Design notes on a minibinder for an NlpC/P60 domain-containing protein from Paenibacillus

A loop phenylalanine is the landmark of this site: in the starting model, both helices of the binder lay side chains against it. The target is an NlpC/P60 domain-containing protein from Paenibacillus, a family best known for enzymes that cut bacterial cell-wall peptides. Structures and outcomes here are all computed, read from predicted complexes scored at the interface, and none is measured.

Target sequence: MNNIMATRMGKTLLSIGICATLALSGSIVSDAAVMKVEAASSTSVANKVIQTGKKYMGTPYVFGAKSGRTSAFDCSSFTQYIFKKHGIKLPRSSREQSRVGTKVSKSQLKAGDLIFSDTNRDGIINHVSVYMGNNKVIHTYKRGVGVTISKFKGSAWDKTFKTARRVIK
Starting minibinder sequence: DQPLTREELLDLYDMFMNDLQDEQKMQREELKRTGKYNKKTARALTQKFMAIMMRLYEYYQRKLAQ

Computed backbone of the complex, before any changes:
């Protein structure tokens, strides 16, 4: 028996296996994509707030940026703006925002929760970010960077964490 | 309390320095427009900036002692 016959049989079996694999993989991927869409829809306000925030990626940071301004934000004017677009009014400062809604523990964080930090550890909250899920926050804190996405666990925002608030009902 | 890294401290230093610069600019513009100048926010930001500078100073002092 020569190698030509084994090679042809191997190519045929490989082709059949590839087609079956692609069909199954395509079906599995489609089901997973449908489940992801349904999960996003069930938390749709949180996802809408986050998507509004993503539209402003890179928007400049300016301390004291006025409410409703979209050409620049500070940390709390950013959260104020993106939540207001979806019917949720927040006060202007991060300290006041830290007193609204329902308190949540770090272990109970979900997408749309507000995270408050005391970045110089003086007992006074001075920063707010929005939890995106998957160990990420969207926020703005620094000139030259603007609105950005950062990791949460092990970050300065985690290390200086003070409280978190759920404002999406 | 978990210690902040040198990179995190430098990042926060830049953050507070820029916040102070922005507030000072805003207060100078307000002074020109209205004749009023409010030092309260700038004083609070200066205290936060100096606290971060002290943390950086302590970090480098520990490194020099090694």

That phenylalanine is F63 of the target, in a loop with Y61, V62 and G64. Around it the target shows a basic patch, with K142 and R143 in one loop, K159 in a helix and R121 in another loop, plus a less charged stretch made of T119, N120, A156 and W157. The binder answers with acids along helix 1: E8 pairs with K159, D11 and D14 with K142, and D22 with R143. Its N-terminal loop rests near K159, and K48 on helix 2 pairs with target D122. This starting design is the first incumbent.

The first variant carries E8D, near the start of helix 1. E8 packs against target A156 and K159 and forms a salt bridge with K159. As long as E8D is included, the binder is predicted to underperform the incumbent. D8 keeps the salt bridge and the A156 contact but no longer packs along K159. Aspartate is one methylene shorter, which probably costs it that reach. E8 stays.

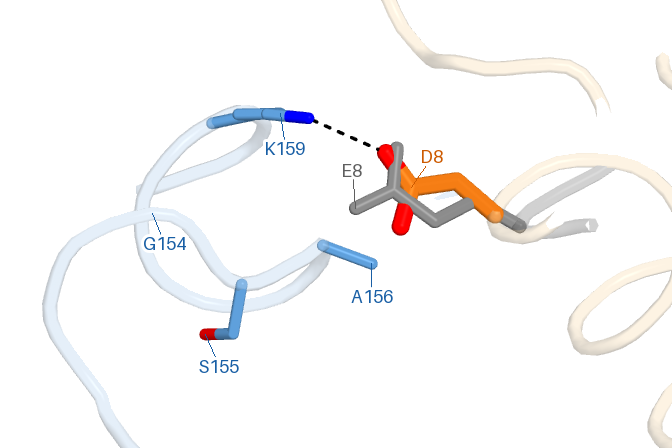
Close-up of E8D beside target G154, S155, A156 and K159, with the old side chain in gray, the new one in orange and the target's residues in blue. Dashes in these pictures mark polar contacts in a single prediction; a bond that most other predictions lack is treated as absent in the text.

Next comes N18G, in the middle of helix 1, where N18 packs on target R143. For the N18G variant, the predicted binding affinity improves. G18 has almost no contact with R143; nearby, D11 and M15 now pack on K142 while D14 stops doing so. Glycine usually loosens a helix, so the gain is not an obvious one, and these contacts do not settle its cause. The swap is carried forward, and the N18G design becomes the incumbent.

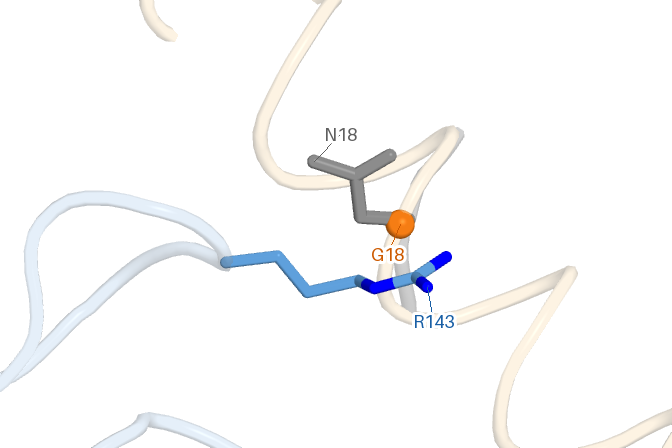
Close-up of N18G beside target R143.

L4Y changes the N-terminal loop, where L4 sits against A156, K159 and T160 of the target. For the L4Y variant, predicted affinity relative to the incumbent falls steeply. The model finds no placement it can trust, so there are no new contacts to interpret. A bulkier aromatic ring with a polar hydroxyl may not fit where leucine does. L4 is retained.

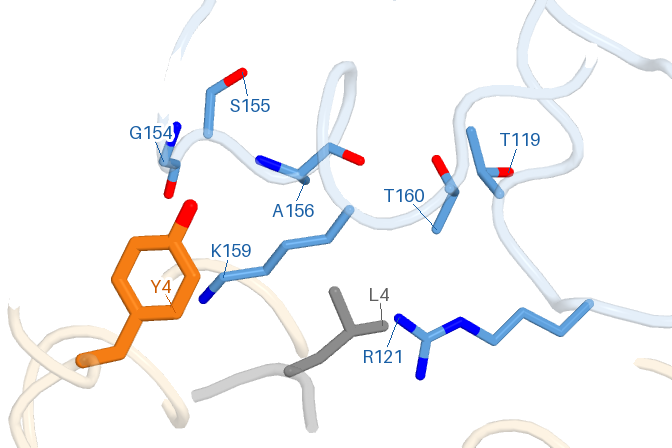
Close-up of L4Y laid onto the earlier design's pose, near target T119, R121, G154, S155, A156, K159 and T160.

G18A returns to the position just changed, adding a single methyl group where G18 has only a marginal contact with R143. Predicted binding by the G18A variant trails that of the incumbent by a wide margin, and the complex has no reliable pose. Size alone is a poor explanation, because the larger asparagine was modelled here with a clear interface. The contacts leave this one unexplained, and G18 remains.

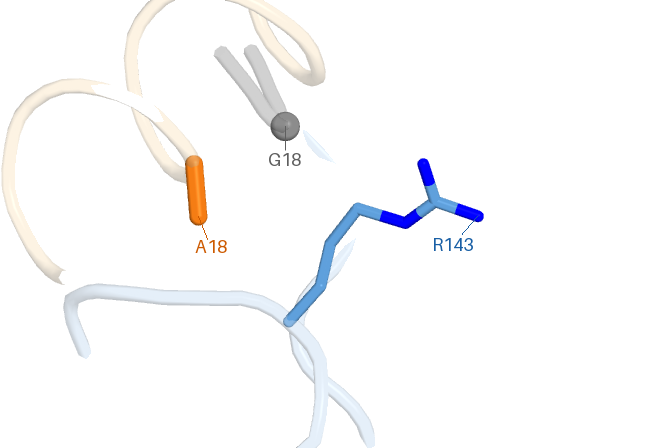
Close-up of G18A laid onto the earlier design's pose, beside target R143.

L12I tests the shape of a greasy side chain on helix 1, where L12 packs on target T119. As long as L12I is included, the binder is expected to track the incumbent closely. I12 still packs on T119. Elsewhere, D11 loses its packing on K142, and binder R55 no longer sits close to the like-charged R121. Leucine and isoleucine match in size and greasiness, which probably explains the small effect. The incumbent keeps L12.

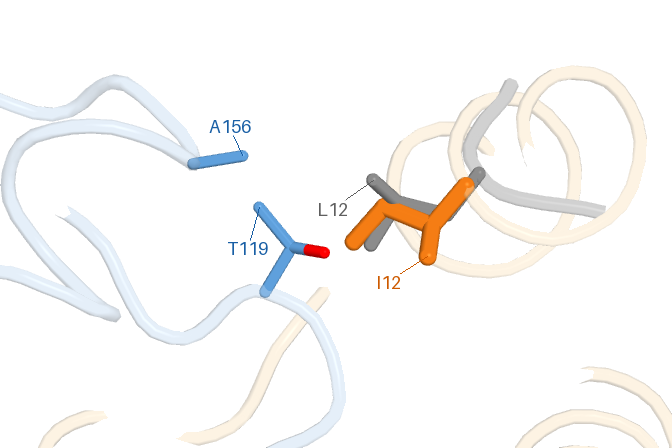
Close-up of L12I beside target T119 and A156.

M15Q places a polar amide on helix 1 where M15 packs against target Y141 and K142. For the M15Q variant, the predicted binding affinity declines sharply. No dependable pose emerges, so what Q15 would touch is unknown. A likely reason is that glutamine is a poorer partner than methionine for the ring of Y141. M15 stays in place.

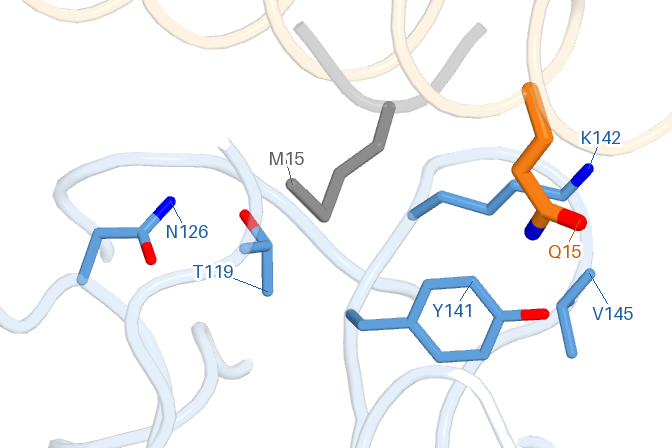
Close-up of M15Q laid onto the earlier design's pose, near target T119, N126, Y141, K142 and V145.

K48T moves to helix 2. K48 hydrogen-bonds to and packs on target N120, and it forms a salt bridge with D122. For the K48T variant, predicted affinity relative to the incumbent falls. T48 only grazes N120, the D122 salt bridge is gone, and T41 no longer packs on F63. Threonine is short and uncharged, so it cannot replace lysine's pairing with D122, which may account for much of the loss. K48 is kept.

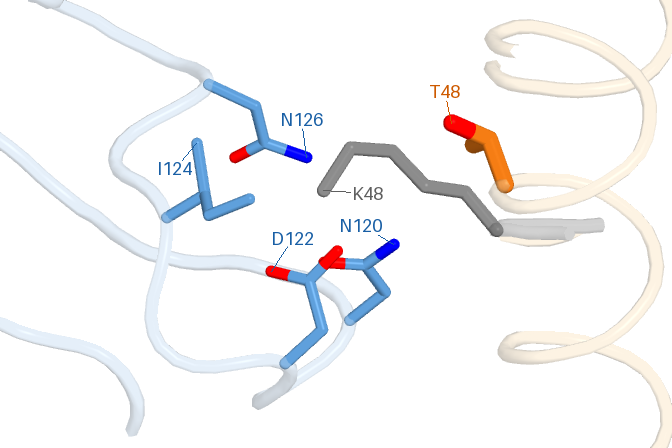
Close-up of K48T beside target N120, D122, I124 and N126.

L12F goes back to position 12 with an aromatic ring in place of the leucine that packs on T119. Predicted binding by the L12F variant surpasses that of the incumbent. F12 packs on T119 and also on A156 and W157. The pose shifts, and some contacts go: D11's packing on K142, D14's salt bridge with K142 and T41's packing on F63. The broader greasy contact, including ring against ring at W157, plausibly outweighs them. L12F joins N18G, and the design with both swaps is now the incumbent.

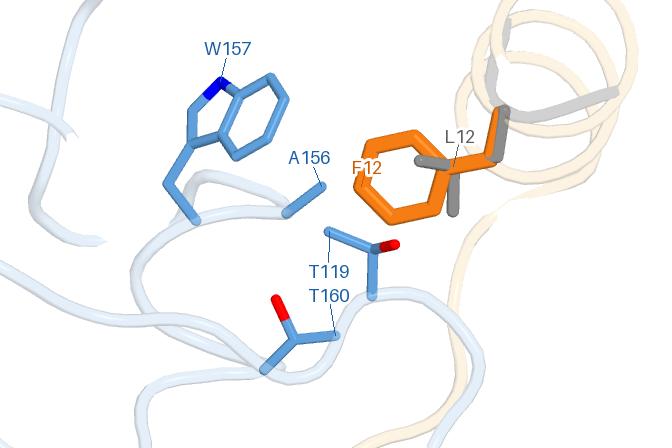
Close-up of L12F beside target T119, A156, W157 and T160.

M26Q sits further along helix 1, where M26 makes only a slight contact with target G64. As long as M26Q is included, the binder is predicted to perform much like the incumbent. In a shifted pose, the side chain of Q26 hydrogen-bonds to the backbone of F63. A polar group gives up water to make such a bond, so the net benefit may be small. The swap is not carried forward.

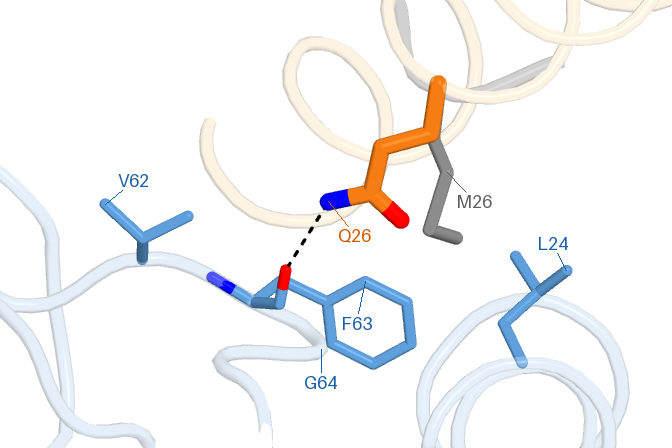
Close-up of M26Q, with the old binder laid onto the new pose, near target L24, V62, F63 and G64.

D19N removes a negative charge on helix 1 while nearly preserving the side chain's shape. D19 hydrogen-bonds to target Y61 and packs on Y61 and F63. For the D19N variant, the predicted binding affinity holds steady. N19 makes the same contacts in a shifted pose, while D14 regains a salt bridge with K142 and M26 packs on F63. It seems that hydrogen bonding matters more here than charge. The incumbent retains D19.

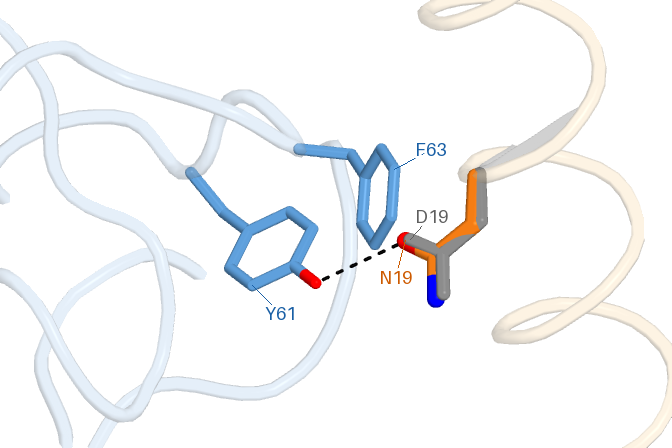
Close-up of D19N, with the old binder laid onto the new pose, beside target Y61 and F63.

Q21E does the reverse, adding a negative charge where Q21 hydrogen-bonds to target R143. For the Q21E variant, predicted affinity relative to the incumbent stays level. E21 forms a salt bridge with R143, again in a shifted pose. D22 already offers R143 an acid, so a second one may add little. Q21 stays.

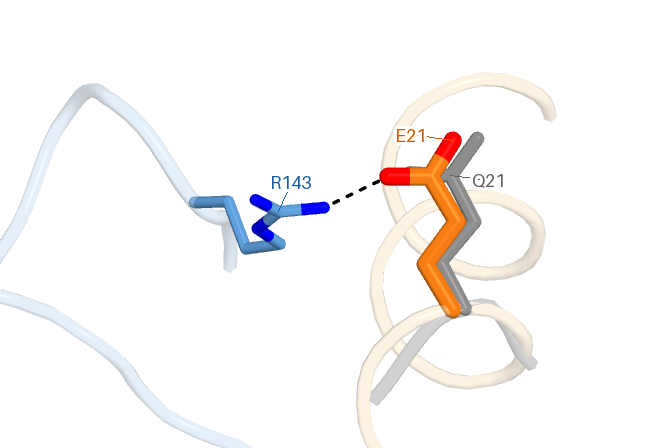
Close-up of Q21E, with the old binder laid onto the new pose, beside target R143.

F12W enlarges the ring at position 12, where F12 packs on T119, A156 and W157. Predicted binding by the F12W variant falls far behind that of the incumbent. The model cannot place this binder with confidence. Tryptophan may simply be too large for a space that phenylalanine fills. F12 remains.

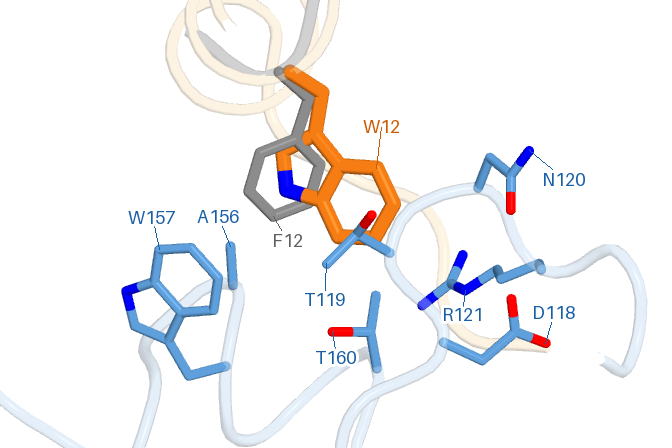
Close-up of F12W laid onto the earlier design's pose, near target D118, T119, N120, R121, A156, W157 and T160.

D22S shortens and neutralizes a busy helix 1 residue. D22 packs on target V62, F63 and R143, its side chain hydrogen-bonds to the backbone of F63, and it forms a salt bridge with R143. As long as D22S is included, the binder is predicted to underperform the incumbent badly. S22 keeps only its packing on F63. The pose shifts: D11 leaves Y141 and pairs with target R8, L10 also packs on R8, M15 loses K142, and the backbone of P3 gains a hydrogen bond to K159. Losing the acid that pairs with R143 is a likely contributor. D22 is kept.

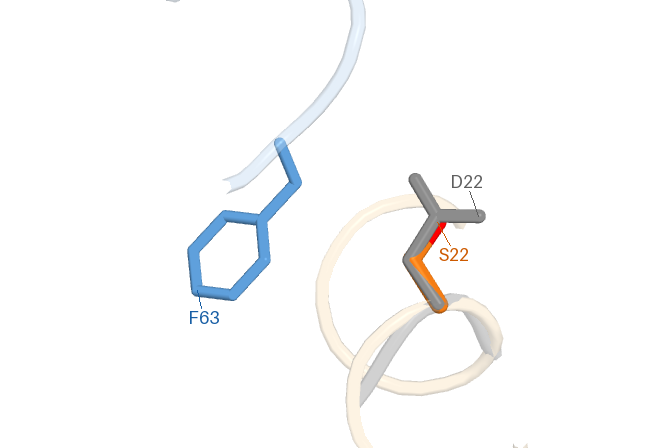
Close-up of D22S, with the old binder laid onto the new pose, beside target F63.

F16M trades an aromatic side chain for a flexible greasy one on helix 1, where F16 packs on target N120. For the F16M variant, the predicted binding affinity is essentially unchanged. M16 still packs on N120. Around it, L4 gains T160, D14 gains a salt bridge with K142 and M26 gains F63, while D22 loses V62 and its hydrogen bond to the F63 backbone. Methionine's similar greasiness may be enough at this spot. F16 stays.

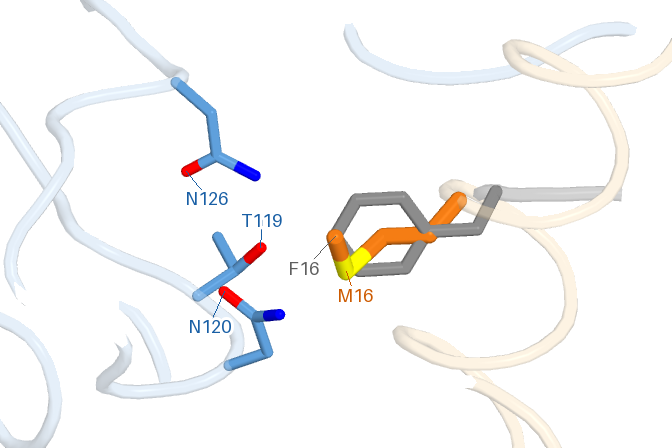
Close-up of F16M beside target T119, N120 and N126.

F16Y keeps the ring at the same position and adds a hydroxyl. For the F16Y variant, predicted affinity relative to the incumbent again shows little change. Y16 packs on target M9, L13 and N120, and its side chain hydrogen-bonds to T119, N126 and the backbone of N120. M26 also packs on F63, R55 on R8 and L56 on M9. Why so many added contacts bring no predicted gain is not evident from the contacts themselves. The incumbent keeps F16.

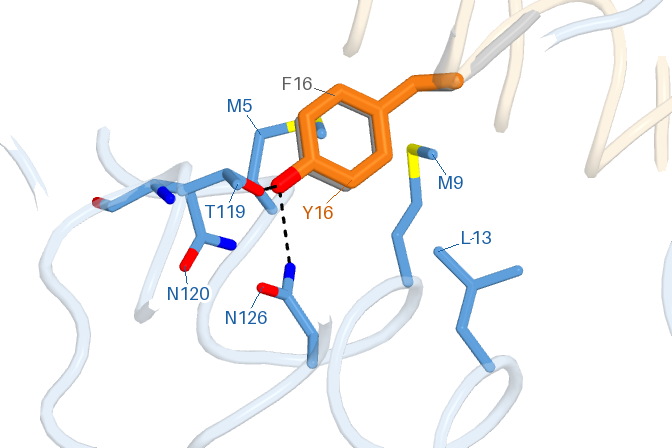
Close-up of F16Y, with the old binder laid onto the new pose, near target M5, M9, L13, T119, N120 and N126.

D19V revisits position 19, replacing the aspartate that hydrogen-bonds to Y61 and packs on Y61 and F63. Predicted binding by the D19V variant trails that of the incumbent by a large margin, with no trustworthy pose. Valine's side chain cannot hydrogen-bond to Y61, whereas asparagine's can, which fits the different outcomes of the two swaps. D19 is retained.

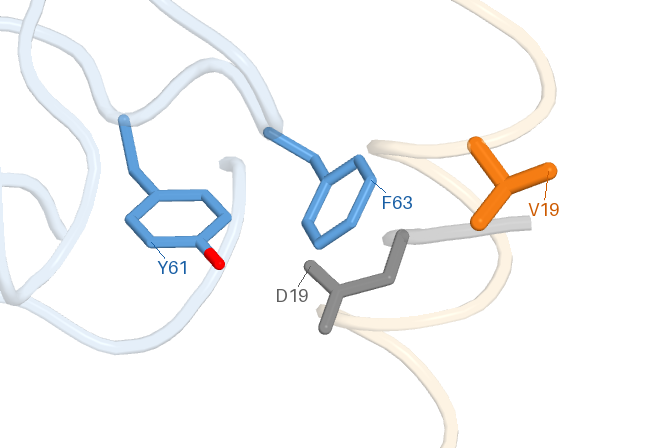
Close-up of D19V laid onto the earlier design's pose, beside target Y61 and F63.

The best design overall is therefore the one with N18G and L12F, predicted to bind far better than the starting design.

Final minibinder sequence: DQPLTREELLDFYDMFMGDLQDEQKMQREELKRTGKYNKKTARALTQKFMAIMMRLYEYYQRKLAQ

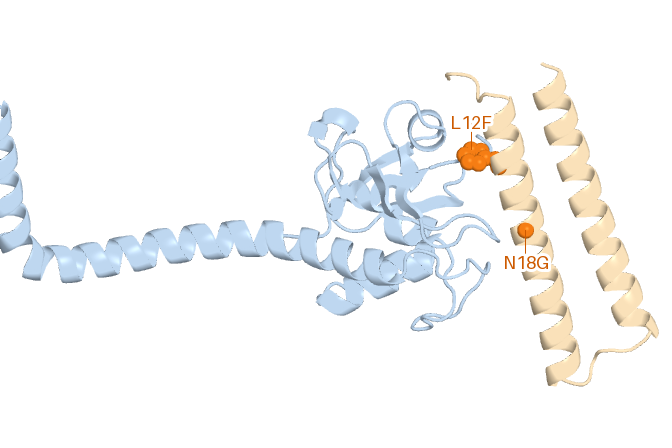
The whole final complex, with the target in pale blue, the binder in pale orange and the side chains that differ from the start as orange spheres.

What this target wants, so far as the predictions go, is a helix that is acidic where it meets the basic patch and greasy where it meets T119, A156 and W157. At position 12 they favor phenylalanine: leucine and isoleucine reach less of that surface, and tryptophan is best avoided. Position 15 favors methionine against Y141 and K142, and glutamine fares badly there. Position 4 favors leucine over tyrosine.

Among the polar positions, 22 calls for its aspartate, which serves both R143 and the F63 backbone; serine gives up both, though the whole pose moves with it. Position 19 needs a side chain that can hydrogen-bond to Y61, so aspartate or asparagine suits and valine does not. Position 8 favors glutamate, long enough to pack along K159 as well as pair with it. On helix 2, position 48 favors lysine over threonine, although a contact with F63 disappears in the same swap.

Other positions leave room to maneuver. Position 16 accepts phenylalanine, methionine or tyrosine, position 21 accepts glutamine or glutamate, and position 26 accepts methionine or glutamine, all with little predicted change. Position 18 favors glycine over both asparagine and alanine for reasons the contacts do not reveal, so it is safest left alone. The tyrosine at 16 carries a wider caution: extra contacts in a model do not guarantee stronger predicted binding.